# Designing a minibinder against a MerR family transcriptional regulator

A surface that mixes arginines with exposed hydrophobic side chains poses a double problem. A binder has to cover the greasy parts closely while leaving the charged groups paired or solvated. The site explored here, on a MerR family transcriptional regulator, is such a surface. The starting binder was a 68-residue miniprotein with an acidic N-terminal loop and two helices.

Target sequence: MRISMMARRTGVSRRLLRYYEEQSLLRPTRLANGYREYSDSDVVAVRNIRAMLAAGLSTVAIARLIDCFHDDDQEIVPASCPELINSLNRERARVAEAISDLRASQQALDALFAAAMRVSTDPETTAEMGSTSHLIHPGGSPDFLEENGAIS

Starting binder: DEDDYDDYDYEEKQKYKSFKRQIKRLERELNRIDKSGDDSPRAKRRRAEILAKLRAINRALFRFLEQD

Modelled complex:
């Protein structure tokens, strides 16, 4: 099929199909007139390229991994390709590290929020502004920690 | 024929080249970190930053290319 039909079949623009070829991810046959001829296996290849991009692989990484696939395979099976496995593991590790960092930030915010809520809703802190307590401790609320620390 | 069509104008061509330059620069830095074997927290943070930038630039490039 020609590039326009390929674009319709795959939902991928002609510019992106040419980019895939430029990056050595896709190798359509060239006709005698120099036009690109795409096959049904190229439709499968585009699907697999999009899946690998969605998994976070760069186009350079995918190009290196293309050699792990057999041309007559209708389905990409990267069964024994160490580069693909290593690339996927690096991306998995990166995502896990990002999740860990976000979780640490969430825990810090939760601790700050809980501390703020204790100060805001602590009856003892609120009562100190009107209390007649015999012993007024310096560890009590600061002078400006008033009802407006209720404080809207 | 659509196969022979050059659908980039001057500004689009410059934008396309700019995307490719940015990607190549970041991939070179990533490769240096990976070859160095540096596992320090600073190196890990820089690697994560580069990969996040690559994902963002690739997403922007693909949106640009999908405007066909």
């Amino acid at each position: 099929m020609r590039i326009s039909m390929m674009a319709r079949r795959t939902g991928v623009s002609r510019r992106l199909l040419r980019y895939y070829e430029e990056q050595s991810l896709l190798r359509p046959t060239r006709l005698a007139n120099g036009y690109r001829e795409y096959s049904d296996s190229d439709v499968v290849a585009v699907r697999n390229i999009r899946a690998m991009l969605a998994a976070g692989l760069s186009t350079v990484a995918i190009a290196r991994l293309i050699d792990c696939f057999h041309d007559d395979d209708q389905e990409i099976v990267p069964a024994s390709c160490p580069e693909l496995i290593n690339s996927l593991n690096r991306e998995r590790a990166r995502v896990a590290e990002a999740i860990s960092d976000l979780r640490a930030s969430q825990q810090a915010l939760d601790a700050l929020f809980a501390a703020a809520m204790r100060v805001s809703t602590d009856p003892e802190t609120t009562a100190e502004m009107g209390s007649t307590s015999h012993l007024i401790h310096p560890g009590g609320s600061p002078d400006f920690l008033e009802e407006n620390g209720a404080i809207s | 024929d659509e196969d022979d069509y050059d659908d980039y104008d001057y500004e689009e061509k410059q934008k396309y080249k700019s995307f490719k330059r940015q990607i190549k620069r970041l991939e070179r830095e990533l490769n240096r970190i990976d070859k160095s074997g540096d596992d320090s927290p600073r190196a890990k943070r820089r690697r994560a930053e580069i990969l996040a930038k690559l994902r963002a630039i690739n997403r922007a490039l693909f949106r640009f290319l999908e405007q066909d």

All structures and binding effects described here were computed, and only experiments could confirm them. Each round mutated the incumbent, the best design up to that point. Mutations always refer to the binder, and target residues are identified as such.

## 1. K20Q, L51E and D68Y

Together, K20Q, L51E and D68Y left predicted affinity about the same. In helix 1, Q20 gave up the lysine's salt bridge to target E22. In helix 2, E51 grazed target R90, where leucine had made no lasting contact, and binder R55 settled against target R94. The terminal Y68 lay against target R15, as aspartate had. Losses and gains may have cancelled, and the starting design remained the incumbent.

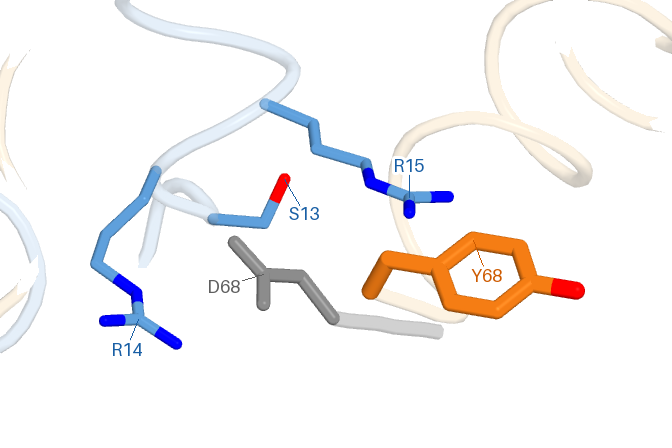
D68Y near target S13, R14 and R15, with the old side chain in gray, the new one in orange and target residues in blue. Each close-up shows one of several predicted models, with close polar atoms joined by dashes; only those that persist from model to model count as bonds in the text.

## 2. F62W and E66D

The helix 2 pair F62W and E66D was predicted to impair binding. F62 had nestled among target L16, Y19, L53 and T59, whereas tryptophan retained only L16. D66 stayed against target L16 and added a hydrogen bond to the backbone of target S13. The larger ring's poor fit seems the likelier cause, though it was not tested alone. Neither mutation was kept.

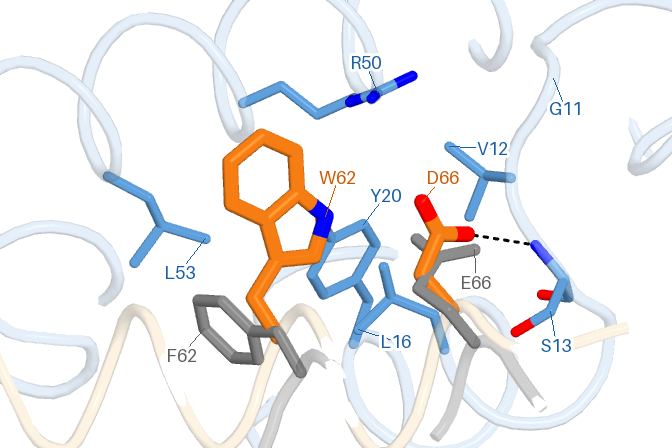
F62W and E66D with target residues including S13, L16 and L53.

## 3. F64Y and L65V

With F64Y and L65V, both in helix 2, predicted affinity decreased sharply. The variant could not be placed reliably on the target. F64 had only brushed target R15, but L65 had rested against target R15, L16 and Y19 and made a backbone hydrogen bond to target S13. Shorter, β-branched valine might fill that space poorly, although the tyrosine could also have contributed. Both were discarded.

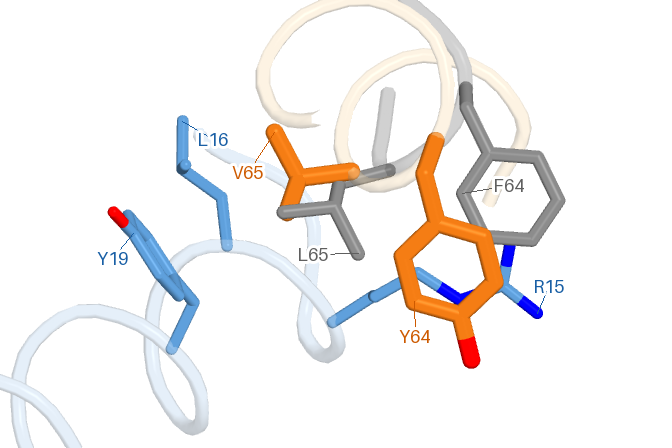
L65V and F64Y beside target R15, L16 and Y19.

## 4. D1S and D7G

The loop mutations D1S and D7G had little predicted effect on binding. S1 traded a salt bridge with target R2 for contact with target Y35. G7 lost the salt bridge to target R15 but preserved the backbone hydrogen bond, and binder D3 no longer leaned against target R36. These two salt bridges appeared dispensable, perhaps because exposed ion pairs compete with water. The incumbent stood.

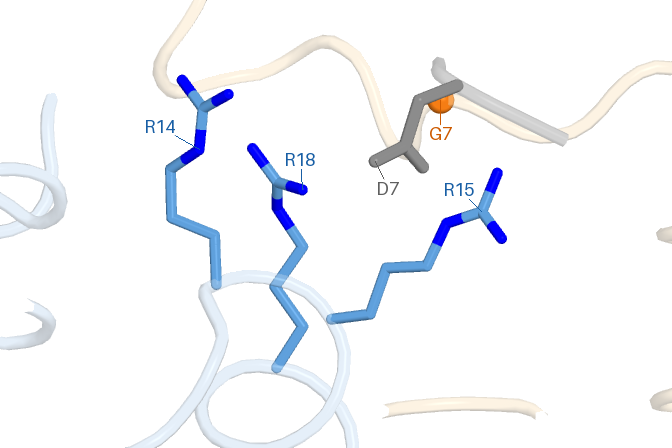
D7G near target R14, R15 and R18.

## 5. E2Q, L51K and L65A

Combining E2Q in the loop with L51K and L65A in helix 2 was expected to reduce affinity greatly. No dependable binding mode emerged. E2 had hydrogen-bonded to target S4 and, through its backbone, to target R18, while L51 had no persistent partner. Alanine removed most of the side chain that had covered target R15, L16 and Y19, making L65A a plausible but unproven culprit. The set was dropped.

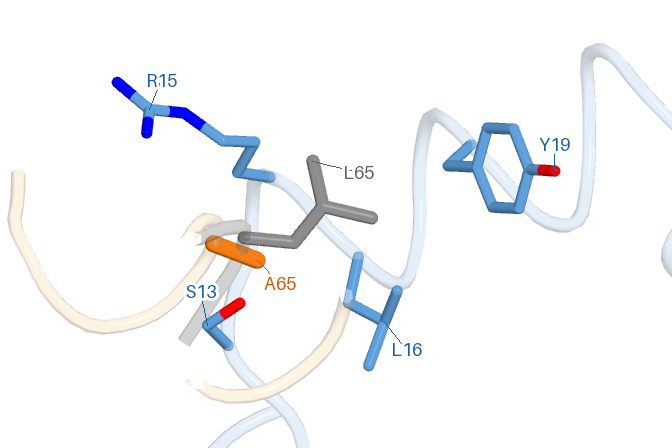
L65A with target S13, R15, L16 and Y19.

## 6. R55I, L61T and L65Y

The predicted effect of R55I, L61T and L65Y, all in helix 2, was strongly negative. The model left the binder's position uncertain. Removing R55 should have eased repulsion from target R94, but both leucines that met target Y19 were replaced as well, one by a small polar residue and one by a bulky ring. Disturbing that hydrophobic contact probably outweighed any relief. None was retained.

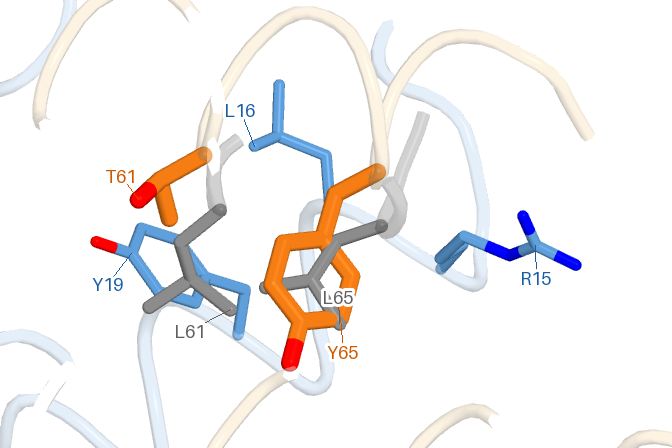
L65Y and L61T beside target R15, L16 and Y19.

## 7. D7Q and Y16D

D7Q and Y16D were predicted to impair binding severely. No trustworthy complex was obtained. In helix 1, Y16 had lain against target Y19 and hydrogen-bonded to target E22. Aspartate would lose the ring contact and bring negative charge toward that glutamate. Since loop residue 7 had given up its salt bridge to target R15 with little consequence in round 4, suspicion fell mainly on Y16D. The incumbent was unchanged.

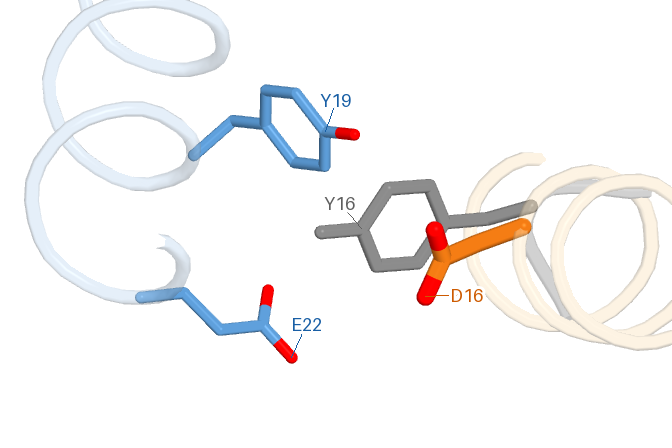
Y16D near target Y19 and E22, with the variant laid onto the earlier design's pose.

## 8. Y16W

Predicted affinity fell steeply with Y16W alone. The binder again lacked a well-defined placement. Tryptophan is aromatic, but it is larger than tyrosine and has no hydroxyl to offer target E22. Together with round 7, this suggested that the position depends on tyrosine's particular shape and hydrogen bond. Y16 stayed.

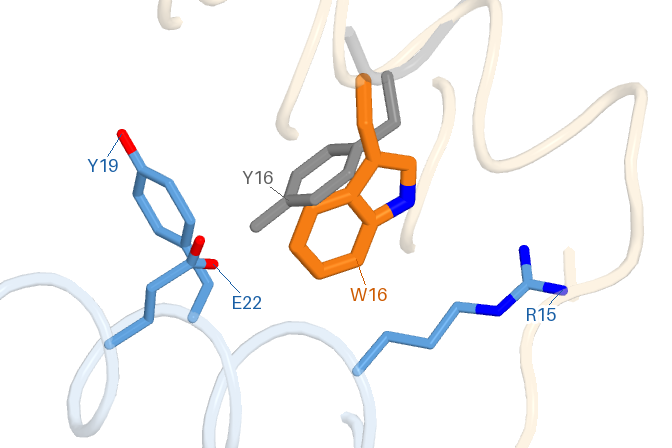
Y16W near target R15, Y19 and E22, with the variant laid onto the earlier design's pose.

## 9. E2S and E66Q

E2S and E66Q were predicted to improve binding. In the loop, S2 surrendered the hydrogen bonds to target S4 and R18 and merely skimmed target I3. Near the end of helix 2, Q66 exchanged contact with target L16 for contact with target V12 and S13, hydrogen-bonding to the backbone of target G11 and S13. Unlike a carboxylate, an amide can both donate and accept hydrogen bonds, which suits exposed backbone. That may explain the gain, although neither mutation was isolated. The pair formed the new incumbent.

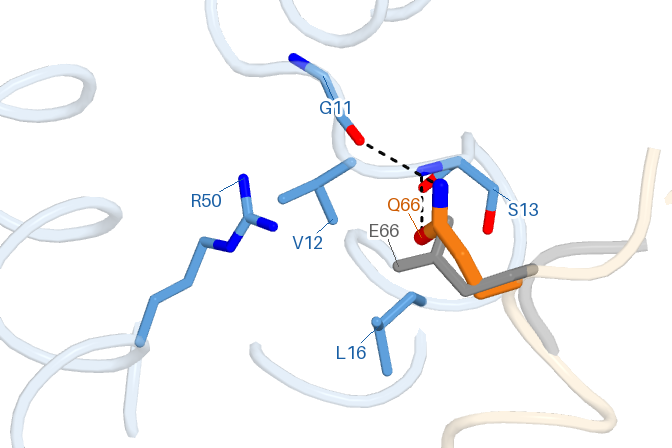
E66Q with target G11, V12, S13, L16 and R50.

## 10. Y8F

Y8F left predicted binding essentially unchanged. Either ring at this loop position lay against target R15, so the hydroxyl seemed to add little. The mutation was not adopted in this round.

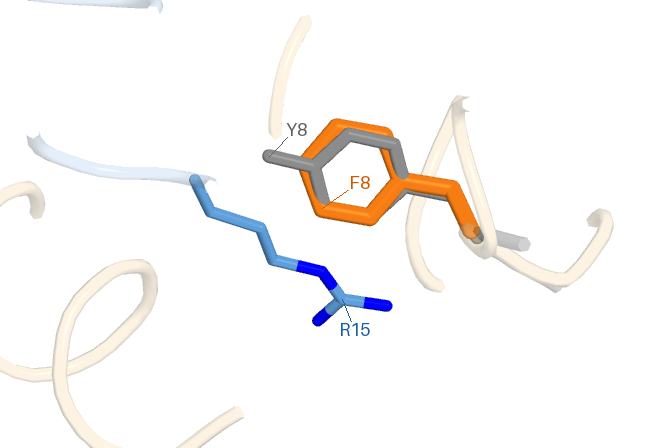
Y8F beside target R15.

## 11. N58E

N58E, in helix 2, was expected to enhance affinity. Asparagine had made no consistent contact. The longer glutamate reached target S58 and T59 and hydrogen-bonded to both the backbone and side chain of T59. Binder L54 also came to rest against target S58. Target T59 lies at the start of a helix, where free backbone NH groups typically welcome a carboxylate, a likely reason for the gain. This variant became the incumbent.

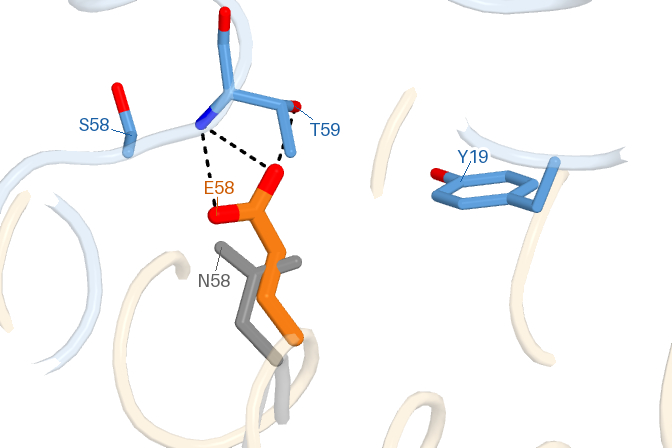
N58E with target Y19, S58 and T59.

## 12. L61E

The predicted effect of L61E was large and negative. The binder could no longer be positioned with any certainty. This helix 2 leucine had covered part of target Y19, and a carboxylate there would probably shed water without finding a partner. The result fitted round 6, which also made this position polar. Leucine was retained.

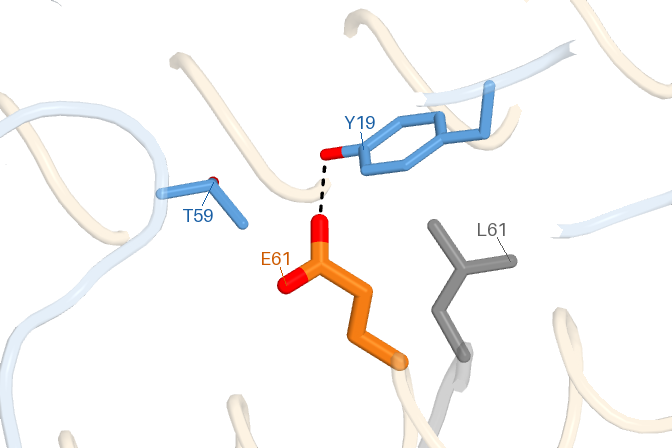
L61E near target Y19 and T59.

## 13. Y5M, D7E and E58R

Y5M, D7E and E58R together lowered predicted affinity substantially. In the loop, M5 lost the backbone hydrogen bond to target R18, and E7 kept its backbone bond to target R15 but not the salt bridge. R58 lost the hydrogen bonds to target T59 and only grazed target L53 and G56 through T59. Contacts from binder E27, L54 and F62 to target V60, S58 and T59, respectively, also disappeared, while binder R47 approached the like-charged target R94. Charge reversal at 58 plausibly did much of the damage, but the loop changes could share the blame. All were rejected.

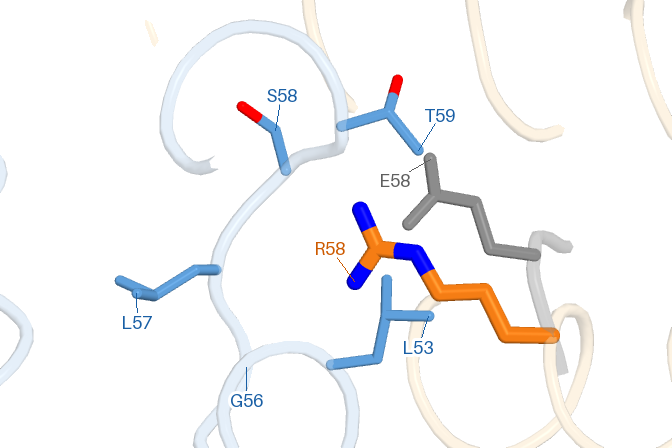
E58R with target L53, G56, L57, S58 and T59.

## 14. Y5H, I23W and L54E

Y5H, I23W and L54E were expected to reduce affinity markedly. The binder shifted on the target. H5 traded the backbone bond to target R18 for contact with target Y35. In helix 1, W23 met target V60, whereas isoleucine had brushed target Y19, and in helix 2, E54 lost touch with target S58. The loop rearranged too: binder D4 swapped its salt bridge from target R30 to R2, D3 moved from target Y35 to R14, and D7 lost its backbone bond to target R15. No single cause could be picked out, and the incumbent held.

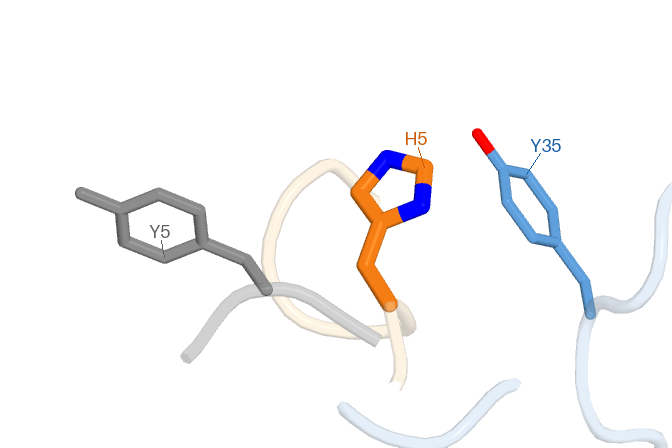
Y5H beside target Y35.

## 15. E27Q

E27Q made no appreciable difference to predicted affinity. Both side chains at this helix 1 position lay against target V60, suggesting that the contact relied on their shared aliphatic portion more than on charge. E27 remained.

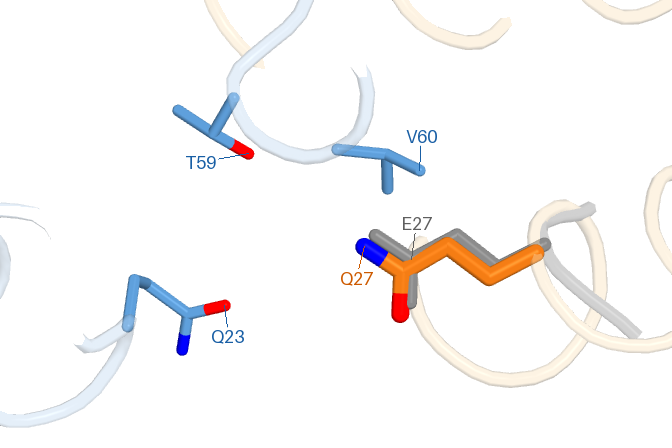
E27Q with target Q23, T59 and V60.

## 16. D1N, Y8F and L51A

Predicted affinity increased with D1N, Y8F and L51A. In the loop, N1 brushed target Y35 as D1 had in the incumbent, and F8 still rested on target R15. In helix 2, neither L51 nor A51 engaged the target consistently. The only new contact was between binder R47 and target R90, two like charges. The contacts did not explain the gain, and Y8F alone had been neutral in round 10. All three were carried forward.

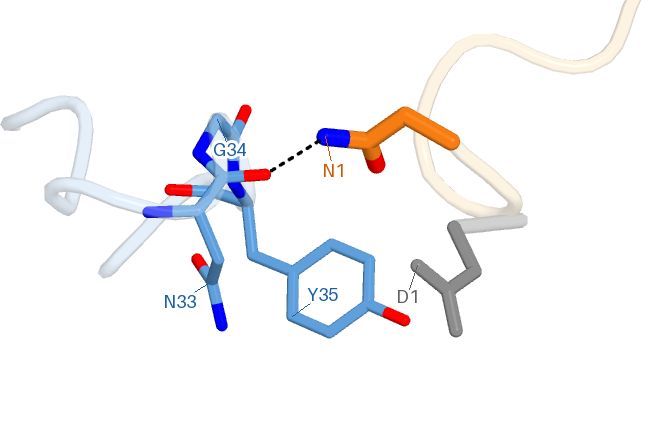
D1N near target N33, G34 and Y35, with the old binder laid onto the new pose.

## 17. L65M

L65M was predicted to impair binding. Methionine nevertheless preserved the contacts with target R15, L16 and Y19 and the backbone bond to target S13. Binder D68 even gained contact with target S13 and a salt bridge to target R14. The contacts therefore did not account for the decline, though a flexible, unbranched side chain may fit less snugly. Leucine stayed.

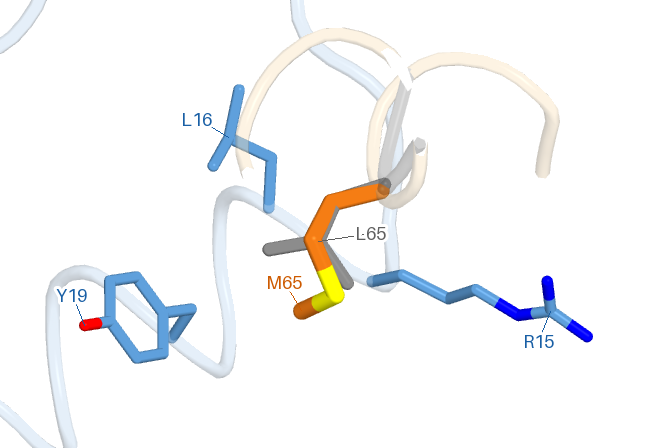
L65M beside target R15, L16 and Y19.

## 18. L65H

For L65H, the predicted effect was strongly negative. No reliable bound arrangement was found. A flat, polar imidazole probably substitutes poorly for leucine against target L16, Y19 and the aliphatic part of R15. Every replacement tried here, alone or in combination, pointed to a need for leucine's size, shape and hydrophobicity. The mutation was discarded.

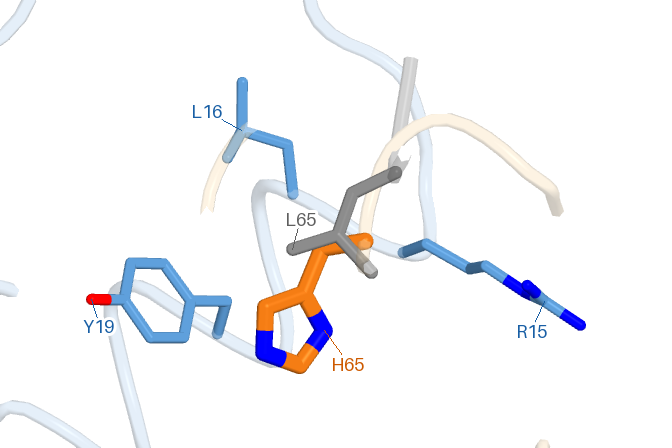
L65H beside target R15, L16 and Y19.

## What this target wants from a binder

The best design came from round 16 and carried D1N, E2S, Y8F, L51A, N58E and E66Q. Its predicted binding was far better than that of the starting design, and its interface was modelled with confidence.

Final binder: NSDDYDDFDYEEKQKYKSFKRQIKRLERELNRIDKSGDDSPRAKRRRAEIAAKLRAIERALFRFLQQD

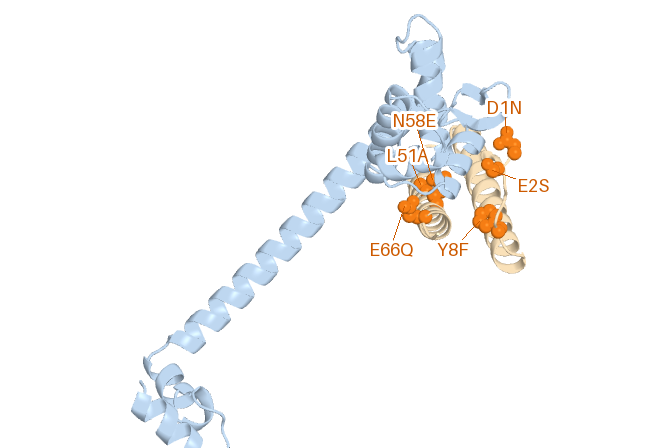
The final complex, with the target in pale blue, the binder in pale orange and side chains that differ from the start as orange spheres.

The predictions favor a closely fitted hydrophobic centre, with binder L61, F62 and L65 covering target L16, Y19 and their neighbours. Binder Y16 completes it by meeting target Y19 and hydrogen-bonding to target E22. On either side, they favor polar groups that reach the target's backbone: glutamate at 58 for target T59 and, with less direct evidence, glutamine at 66 for target G11 and S13.

Around this centre, binder D3, D4, D7 and E12 complemented target R15, R18, R30 and R36, although not every salt bridge seemed necessary. Position 8 accepted either phenylalanine or tyrosine, and position 27 either glutamate or glutamine.

The predictions argue against replacing L65, making position 61 polar or substituting Y16. More tentatively, because these mutations came with others, they also disfavor a larger ring at 62 and a positive charge at 58.